Biochemist: What surface of the target does the binder cover?

Structural biologist: A patch of strands, loops and neighbouring helices on a DUF559 domain-containing protein from the Patescibacteria group. All structures and effects on binding here are computed, so they are plausible estimates rather than measurements.

Biochemist: The target sequence is: MNKKRTLTLKGDPQNLPFKRYLKQNLTYPERLLWNKLRNRQLGYKYRRQHGIGLYILDFYCPELKLSIEIDGVTHETSLQIYNDIRKTSFLEKLGVTVIRFYNSEVVCNLEGIIEKIVEIQNKLKV

The starting 84-residue minibinder is: ESDEFLELYDELNDLRDDDDEDEENEEFPREYYRLYKMAAKVLEDYINGDDDGDDDAEEEFEASLRRAKRLLRRFRRRRRRRRR

Computed backbone of the complex, before any changes:
């Protein structure tokens, strides 16, 4: 169960998304994948909740310019879909490769996800 | 161009990831936040292709990028002196 931090007492100013709240927003599927990415276990350094511009990337490998996103819902709203498209377009304009997995894929087939990530790493390496 | 932005954000995120151990130093979080906002604005202007009709847009972009990099260097030097 994710720990939620209640911030209503302080009130949030109109700040960028890099406040302390970022390190407390990791969902269970994100935690599962991070445990396999951290410490260069797949041969590359990844960062969690990497910020670029106004967007937060779930996992990012700077060496490969590879973003790995975990989609949190099976029934996304029209606004969420629009924002995801804008985010992907923005990242691709910067030369960042974006791959996406559903929460269910991460939870139910983590080994398959890892195999796919390694395959993509090999295609992107110099 | 775009690689410079990615490198700038790489450095900014490296500084953020180290902040868990620097909660005593409020000055670093505020300066990081200011630097990030400046970088985000510079990047937003670059990506959106500022078409105000200003032929100086590229010069403004370069100046803003240089300023962001300068602030980042100062922030990194202050972090090093404190880490020892």
């Amino acid at each position: 169960m994710n720990k939620k931090r209640t911030l209503t007492l302080k009130g949030d100013p109109q700040n960028l998304p890099f406040k302390r709240y970022l390190k407390q927003n990791l969902t269970y599927p994100e935690r599962l994948l991070w445990n396999k990415l951290r410490n260069r276990q797949l041969g590359y350094k990844y960062r969690r909740q990497h910020g670029i511009g106004l967007y937060i990337l779930d996992f990012y490998c700077p060496e490969l310019k590879l973003s790995i996103e975990i989609d949190g819902v099976t029934h996304e709203t029209s606004l969420q879909i629009y924002n995801d498209i804008r985010k992907t377009s923005f990242l691709e304009k910067l030369g960042v490769t974006v791959i996406r997995f559903y929460n269910s894929e991460v939870v139910c087939n983590l080994e398959g996800i890892i195999e796919k990530i390694v395959e993509i790493q090999n295609k992107l390496k110099v | 161009e775009s690689d410079e932005f990615l490198e700038l954000y790489d450095e900014l995120n490296d500084l953020r990831d180290d902040d868990d151990e620097d909660e005593e130093n409020e000055e670093f979080p505020r300066e990081y936040y200011r630097l990030y906002k400046m970088a985000a604005k510079v990047l937003e202007d670059y990506i959106n292709g500022d078409d105000d009709g200003d032929d100086d847009a590229e010069e403004e972009f370069e100046a803003s990028l240089r300023r962001a990099k300068r602030l980042l260097r100062r922030f990194r030097r202050r972090r090093r002196r404190r880490r020892r």

Each trial alters the template, the best design so far. Residues are the binder's unless we assign them to the target. Does D19N weaken the interaction?

Structural biologist: No, the predicted interaction tightens, and the change is kept. The starting design has no reliable placement, and Asn19, in helix 1, makes no lasting target contact, so contacts don't explain the gain.

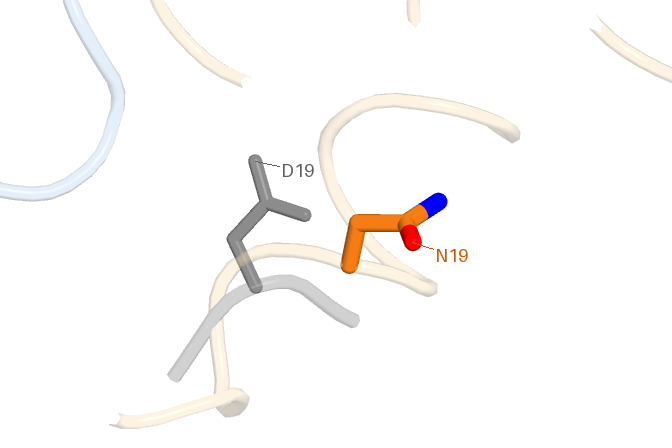
D19N, with no target residue near enough to draw; close-ups show old side chains in gray, new ones in orange and target residues in blue. These views use one predicted model apiece and draw its polar contacts as dashes; the text goes by what most predictions agree on, which may be fewer bonds.

Biochemist: Could K37R cost the binder some grip?

Structural biologist: No, the modelled grip stays about as before, so the template stands. Lys37, in helix 2, rests against target Pro13; arginine gives up that apparently dispensable contact.

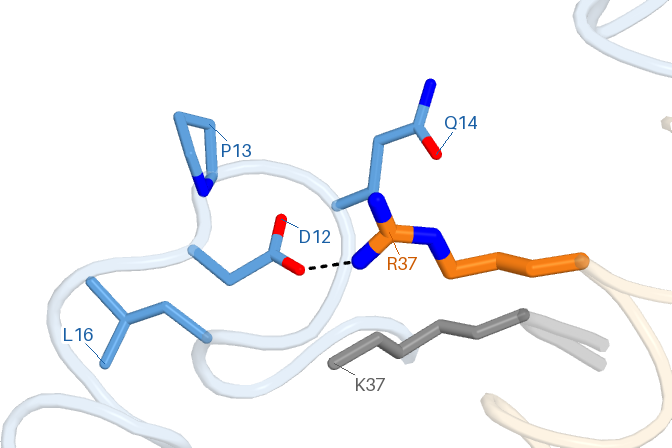
K37R beside target Pro13, Gln14 and Leu16.

Biochemist: Is complex formation favoured or disfavoured by Y9I, D17E and Y33V together?

Structural biologist: Strongly disfavoured in the prediction, so they are dropped. In the template, Tyr9 lies against target Ile52 and Gly53, Asp17 pairs with target Arg47, and Tyr33 hydrogen-bonds to the target backbone at Gln14 and Asn15. The variant cannot be placed reliably, and no single change can be blamed.

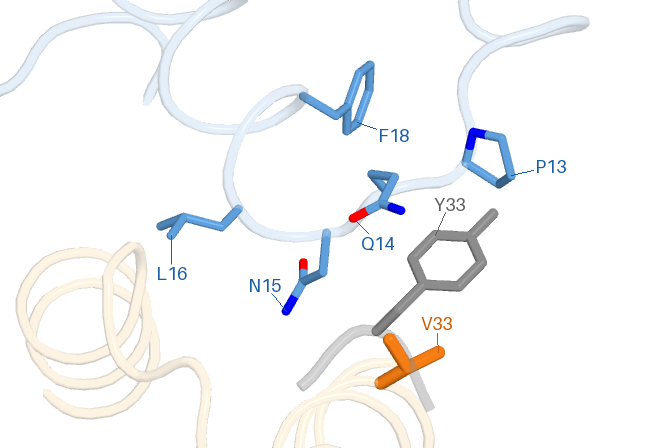
Y33V beside target Gln14, Asn15, Leu16 and Phe18.

Biochemist: Does Y33N favour or disfavour binding?

Structural biologist: It favours predicted binding and joins the template. This helix 2 position loses those backbone hydrogen bonds and its packing against target Gln14 and Phe18, retaining target Leu16. The ring seems unnecessary, though the contacts don't explain why asparagine does better.

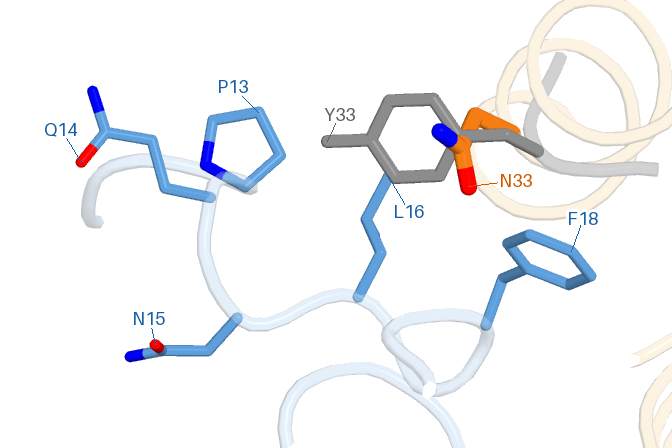
Y33N beside target Gln14, Leu16 and Phe18.

Biochemist: Is R16E an improvement over the template?

Structural biologist: No, it's a large predicted step backward. Arg16, in helix 1, lies along target Pro17 and Phe18 and hydrogen-bonds to the target backbone at Arg48 and Gln49. Glutamate is shorter and cannot donate such bonds, which may be why no convincing complex emerges.

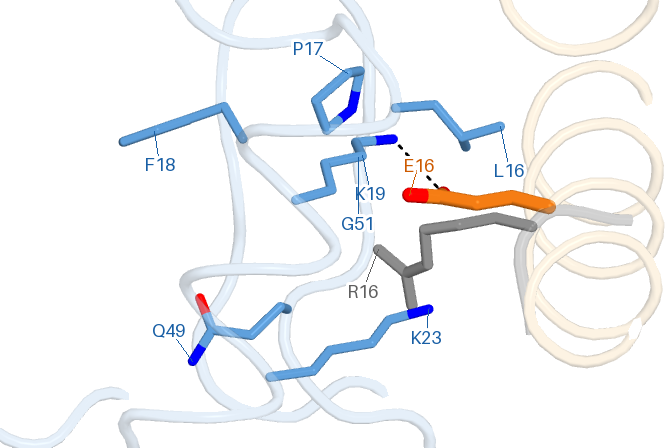
R16E near target Pro17, Phe18 and Gln49.

Biochemist: Does S2W weaken the interaction?

Structural biologist: Yes, the computed interaction weakens greatly. Ser2, at the start of helix 1, sits against target Leu94. With tryptophan the binder's placement becomes uncertain, perhaps because the bulky ring lacks room.

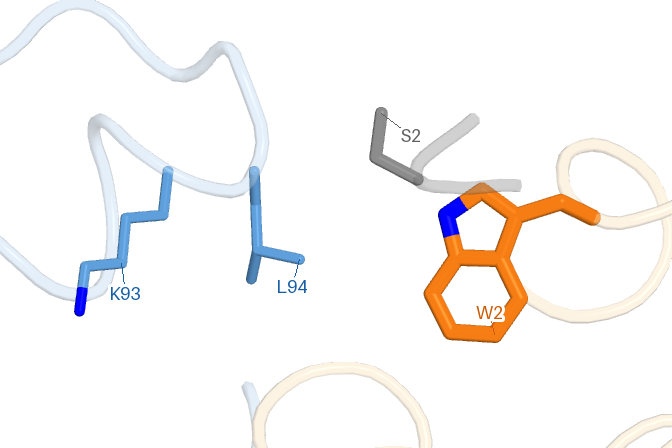
S2W overlaid on the template's pose, near target Lys93 and Leu94.

Biochemist: Could K37M loosen the grip?

Structural biologist: No, the predicted grip tightens, and Met37 is carried forward. Lysine touches target Pro13 and Leu16, whereas methionine reaches target Leu54; Asn33 also shifts from target Leu16 to Pro17. An uncharged, flexible chain probably suits this nonpolar patch better than lysine or arginine.

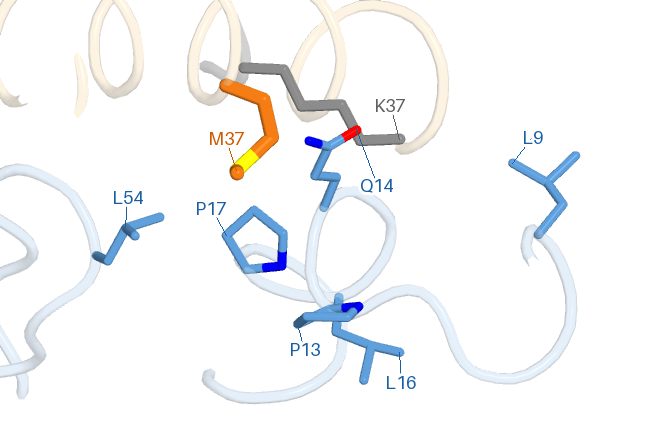
K37M among target Pro13, Leu16, Pro17 and Leu54.

Biochemist: Is complex formation favoured or disfavoured by S2A?

Structural biologist: Neither, as modelled, so Ser2 stays. Alanine still meets target Leu94. Alongside the tryptophan result, this suggests that small size matters more than the hydroxyl.

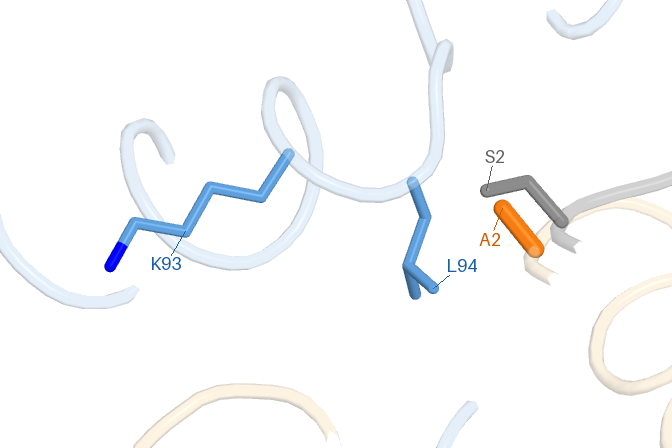
S2A beside target Lys93 and Leu94.

Biochemist: Comment on whether Y9F with I47V favours binding.

Structural biologist: The pair favours predicted binding, and both enter the template. Phe9 retains the packing on target Ile52 and Gly53, and Val47, in helix 2, that on target Phe90, Lys93 and Leu94. Leu6 and Leu43 now reach target Ile52, and Asp10 hydrogen-bonds to target His50, while Asn13 leaves target Arg47. Trimming may let the helices settle closer, but neither change is tested alone.

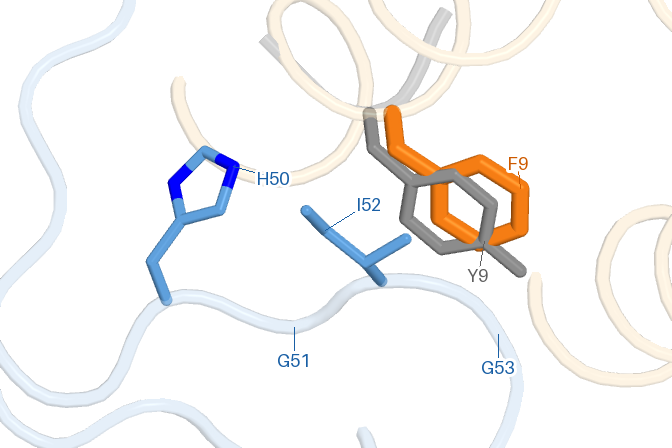
Y9F beside target His50, Ile52 and Gly53.

Biochemist: Is N13T an improvement?

Structural biologist: No, it's predicted to be on par, so Asn13 remains. From helix 1, asparagine contacts target His50 and hydrogen-bonds to the backbone of target Gly51. Threonine instead bonds to that histidine, Asp10 loses its own bond there, and Phe9 picks up target Gly51, apparently an even trade.

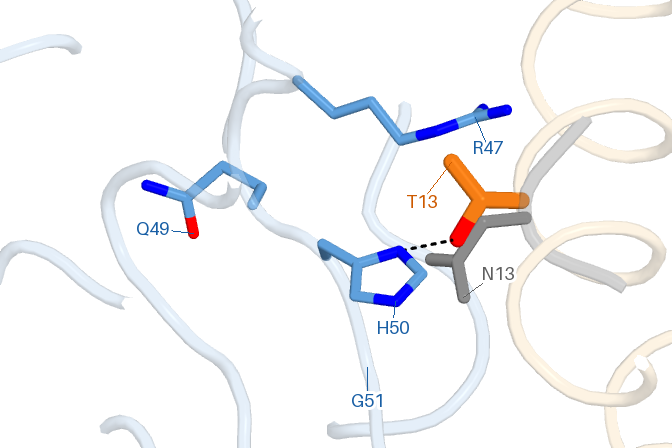
N13T beside target His50 and Gly51.

Biochemist: Does N19I weaken the interaction?

Structural biologist: No, the modelled interaction is essentially unaffected, and the template stands. Isoleucine packs against target Phe18, which asparagine only grazes. Asp20 gains contact with target Phe18 and Leu22, but Phe28 loses target Phe18, possibly cancelling the benefit.

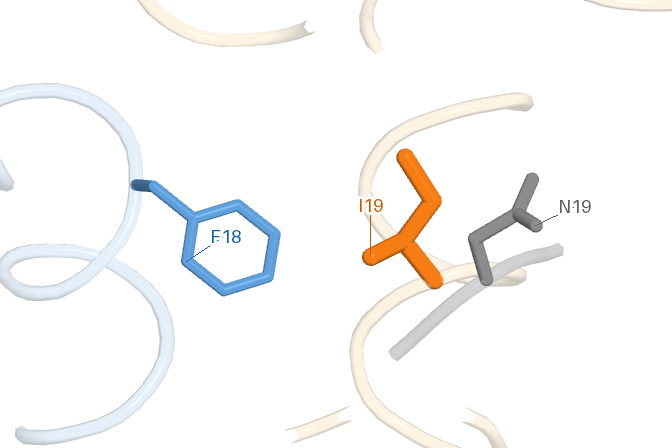
N19I beside target Phe18.

Biochemist: Could Y36S with A40L cost some grip?

Structural biologist: Yes, the predicted grip loosens sharply. In helix 2, Tyr36 covers target Pro17, Gly51 and Gly53 and hydrogen-bonds to the target backbone, while Ala40 fits against target Gly53 and Leu54. The variant finds no dependable position; losing the ring, crowding the alanine's site, or both could be responsible.

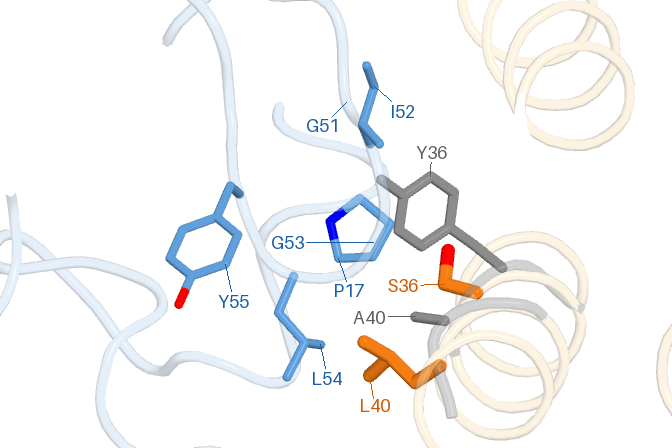
Y36S and A40L overlaid on the template's pose, near target Pro17, Gly53 and Leu54.

Biochemist: Is complex formation favoured or disfavoured by D14T?

Structural biologist: Neither, by prediction, so Asp14 stays. Its salt bridge from helix 1 to target Arg47 becomes a hydrogen bond, suggesting that a neutral polar partner suffices.

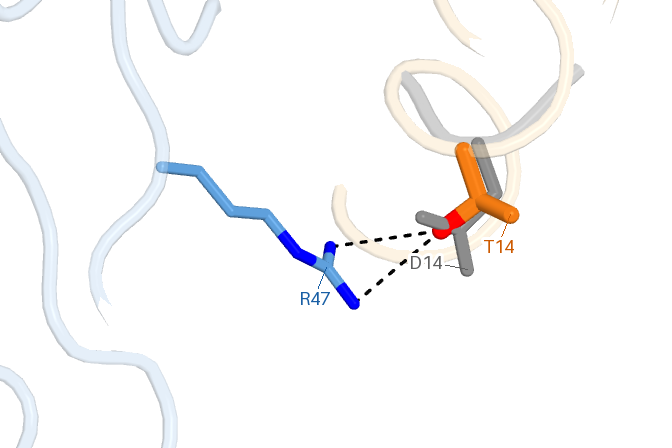
D14T beside target Arg47.

Biochemist: Do N13T, R30D and A40T together favour or disfavour binding?

Structural biologist: They disfavour computed binding. Thr13 trades target Gly51 for Arg47 and bonds to target His50, which Asp10 releases. Position 30 has no stable contact either way. Thr40 still meets target Gly53 and Leu54, but Val47 loses target Lys93 and Leu94. Since N13T alone is neutral, bulk at 40 may be shifting helix 2, though the charge reversal could also matter.

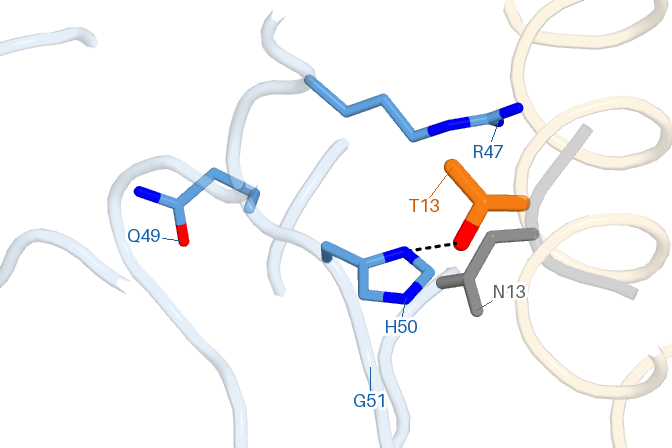
N13T near target Arg47, His50 and Gly51.

Biochemist: Is the variant with P29V, G49T and S64R an improvement?

Structural biologist: Yes, a predicted improvement, and it becomes the template. Val29, in helix 2, touches target Phe18 as proline does. Loop position 49 and helix 3 position 64 have no persistent target contact before or after, so the contacts leave the gain unexplained.

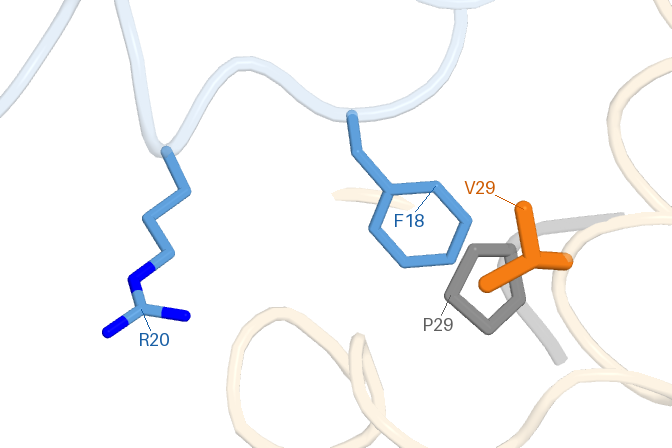
P29V near target Phe18 and Arg20.

Biochemist: Does F9L weaken the interaction?

Structural biologist: Yes, severely, according to the prediction. Phe9 lies over target Ile52 and Gly53, and with leucine no trustworthy placement remains. A flat ring probably covers the backbone exposed at glycine better than a branched chain does.

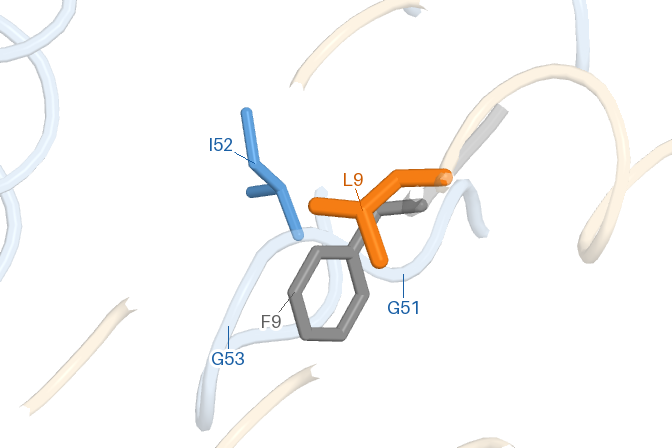
F9L beside target Gly51, Ile52 and Gly53.

Biochemist: Could N13T, D20Y and L43Y cost some grip?

Structural biologist: Yes, the expected grip loosens. Thr13 again displaces Asp10 at target His50. Loop residue Asp20 forms a salt bridge with target Lys23, whereas tyrosine merely brushes target Leu22. Tyr43, in helix 2, keeps target Phe90 and Leu94 but loses target Ile52, and Val47 leaves target Phe90 and Lys93. New packing by Phe5 and Phe9 seems not to compensate, though the blame can't be divided.

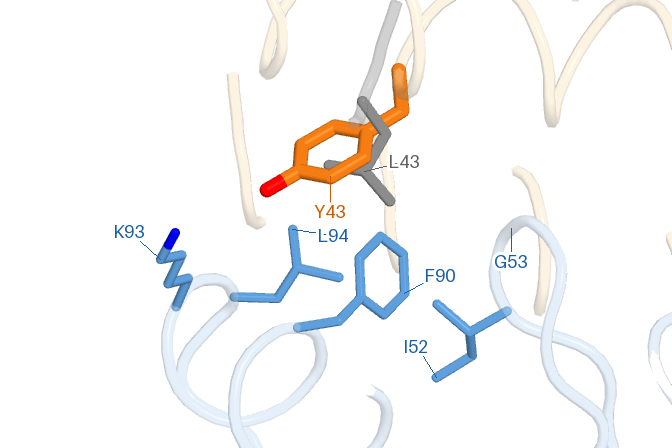
L43Y among target Ile52, Phe90 and Leu94.

Biochemist: Is complex formation favoured or disfavoured by D10W with A40I?

Structural biologist: Heavily disfavoured, as computed. Trp10 exchanges the hydrogen bond to target His50 for broad packing that includes target Arg47, Tyr60 and Pro62. Ile40 adds target Leu9, and Asp17 pairs with target Arg47. However, Leu6 and Leu43 lose target Ile52, and Val47 loses target Lys93. Either larger side chain may prop the binder off the central patch.

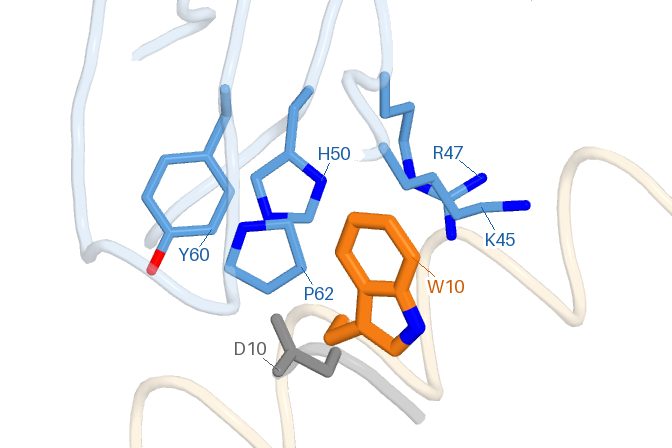
D10W among target Arg47, His50, Tyr60 and Pro62.

Biochemist: Which design is best overall?

Structural biologist: The one carrying Y9F, D19N, P29V, Y33N, K37M, I47V, G49T and S64R. It is predicted to bind far better than the start, with a confidently modelled interface.

Its sequence is: ESDEFLELFDELNDLRDDNDEDEENEEFVREYNRLYMMAAKVLEDYVNTDDDGDDDAEEEFEARLRRAKRLLRRFRRRRRRRRR

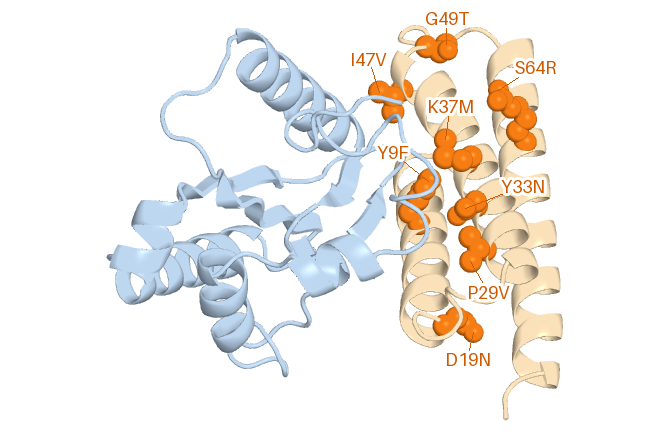
The final complex, with the target pale blue, the binder pale orange and side chains that differ from the start as orange spheres.

Biochemist: What does this target want from a binder?

Structural biologist: The predictions favour close, mostly nonpolar coverage of target Ile52, Gly53 and Leu54: an aromatic ring at binder position 9, methionine at 37 and, judging only from combined changes, tyrosine at 36 and alanine at 40. Leu6, Leu43 and Val47 extend that packing to target Leu94, where binder position 2 is best kept small.

Around this centre, they favour Arg16 reaching the target backbone, polar partners at 10, 13 and 14 for target His50 and Arg47, and asparagine over the starting residues at 19 and 33. Asp3, Asp20 and Glu23 pair with target Lys65, Lys23 and Arg20, respectively. The predictions argue against glutamate at 16, leucine at 9, tryptophan at 2 and probably extra bulk at 40, even when a larger side chain offers new contacts.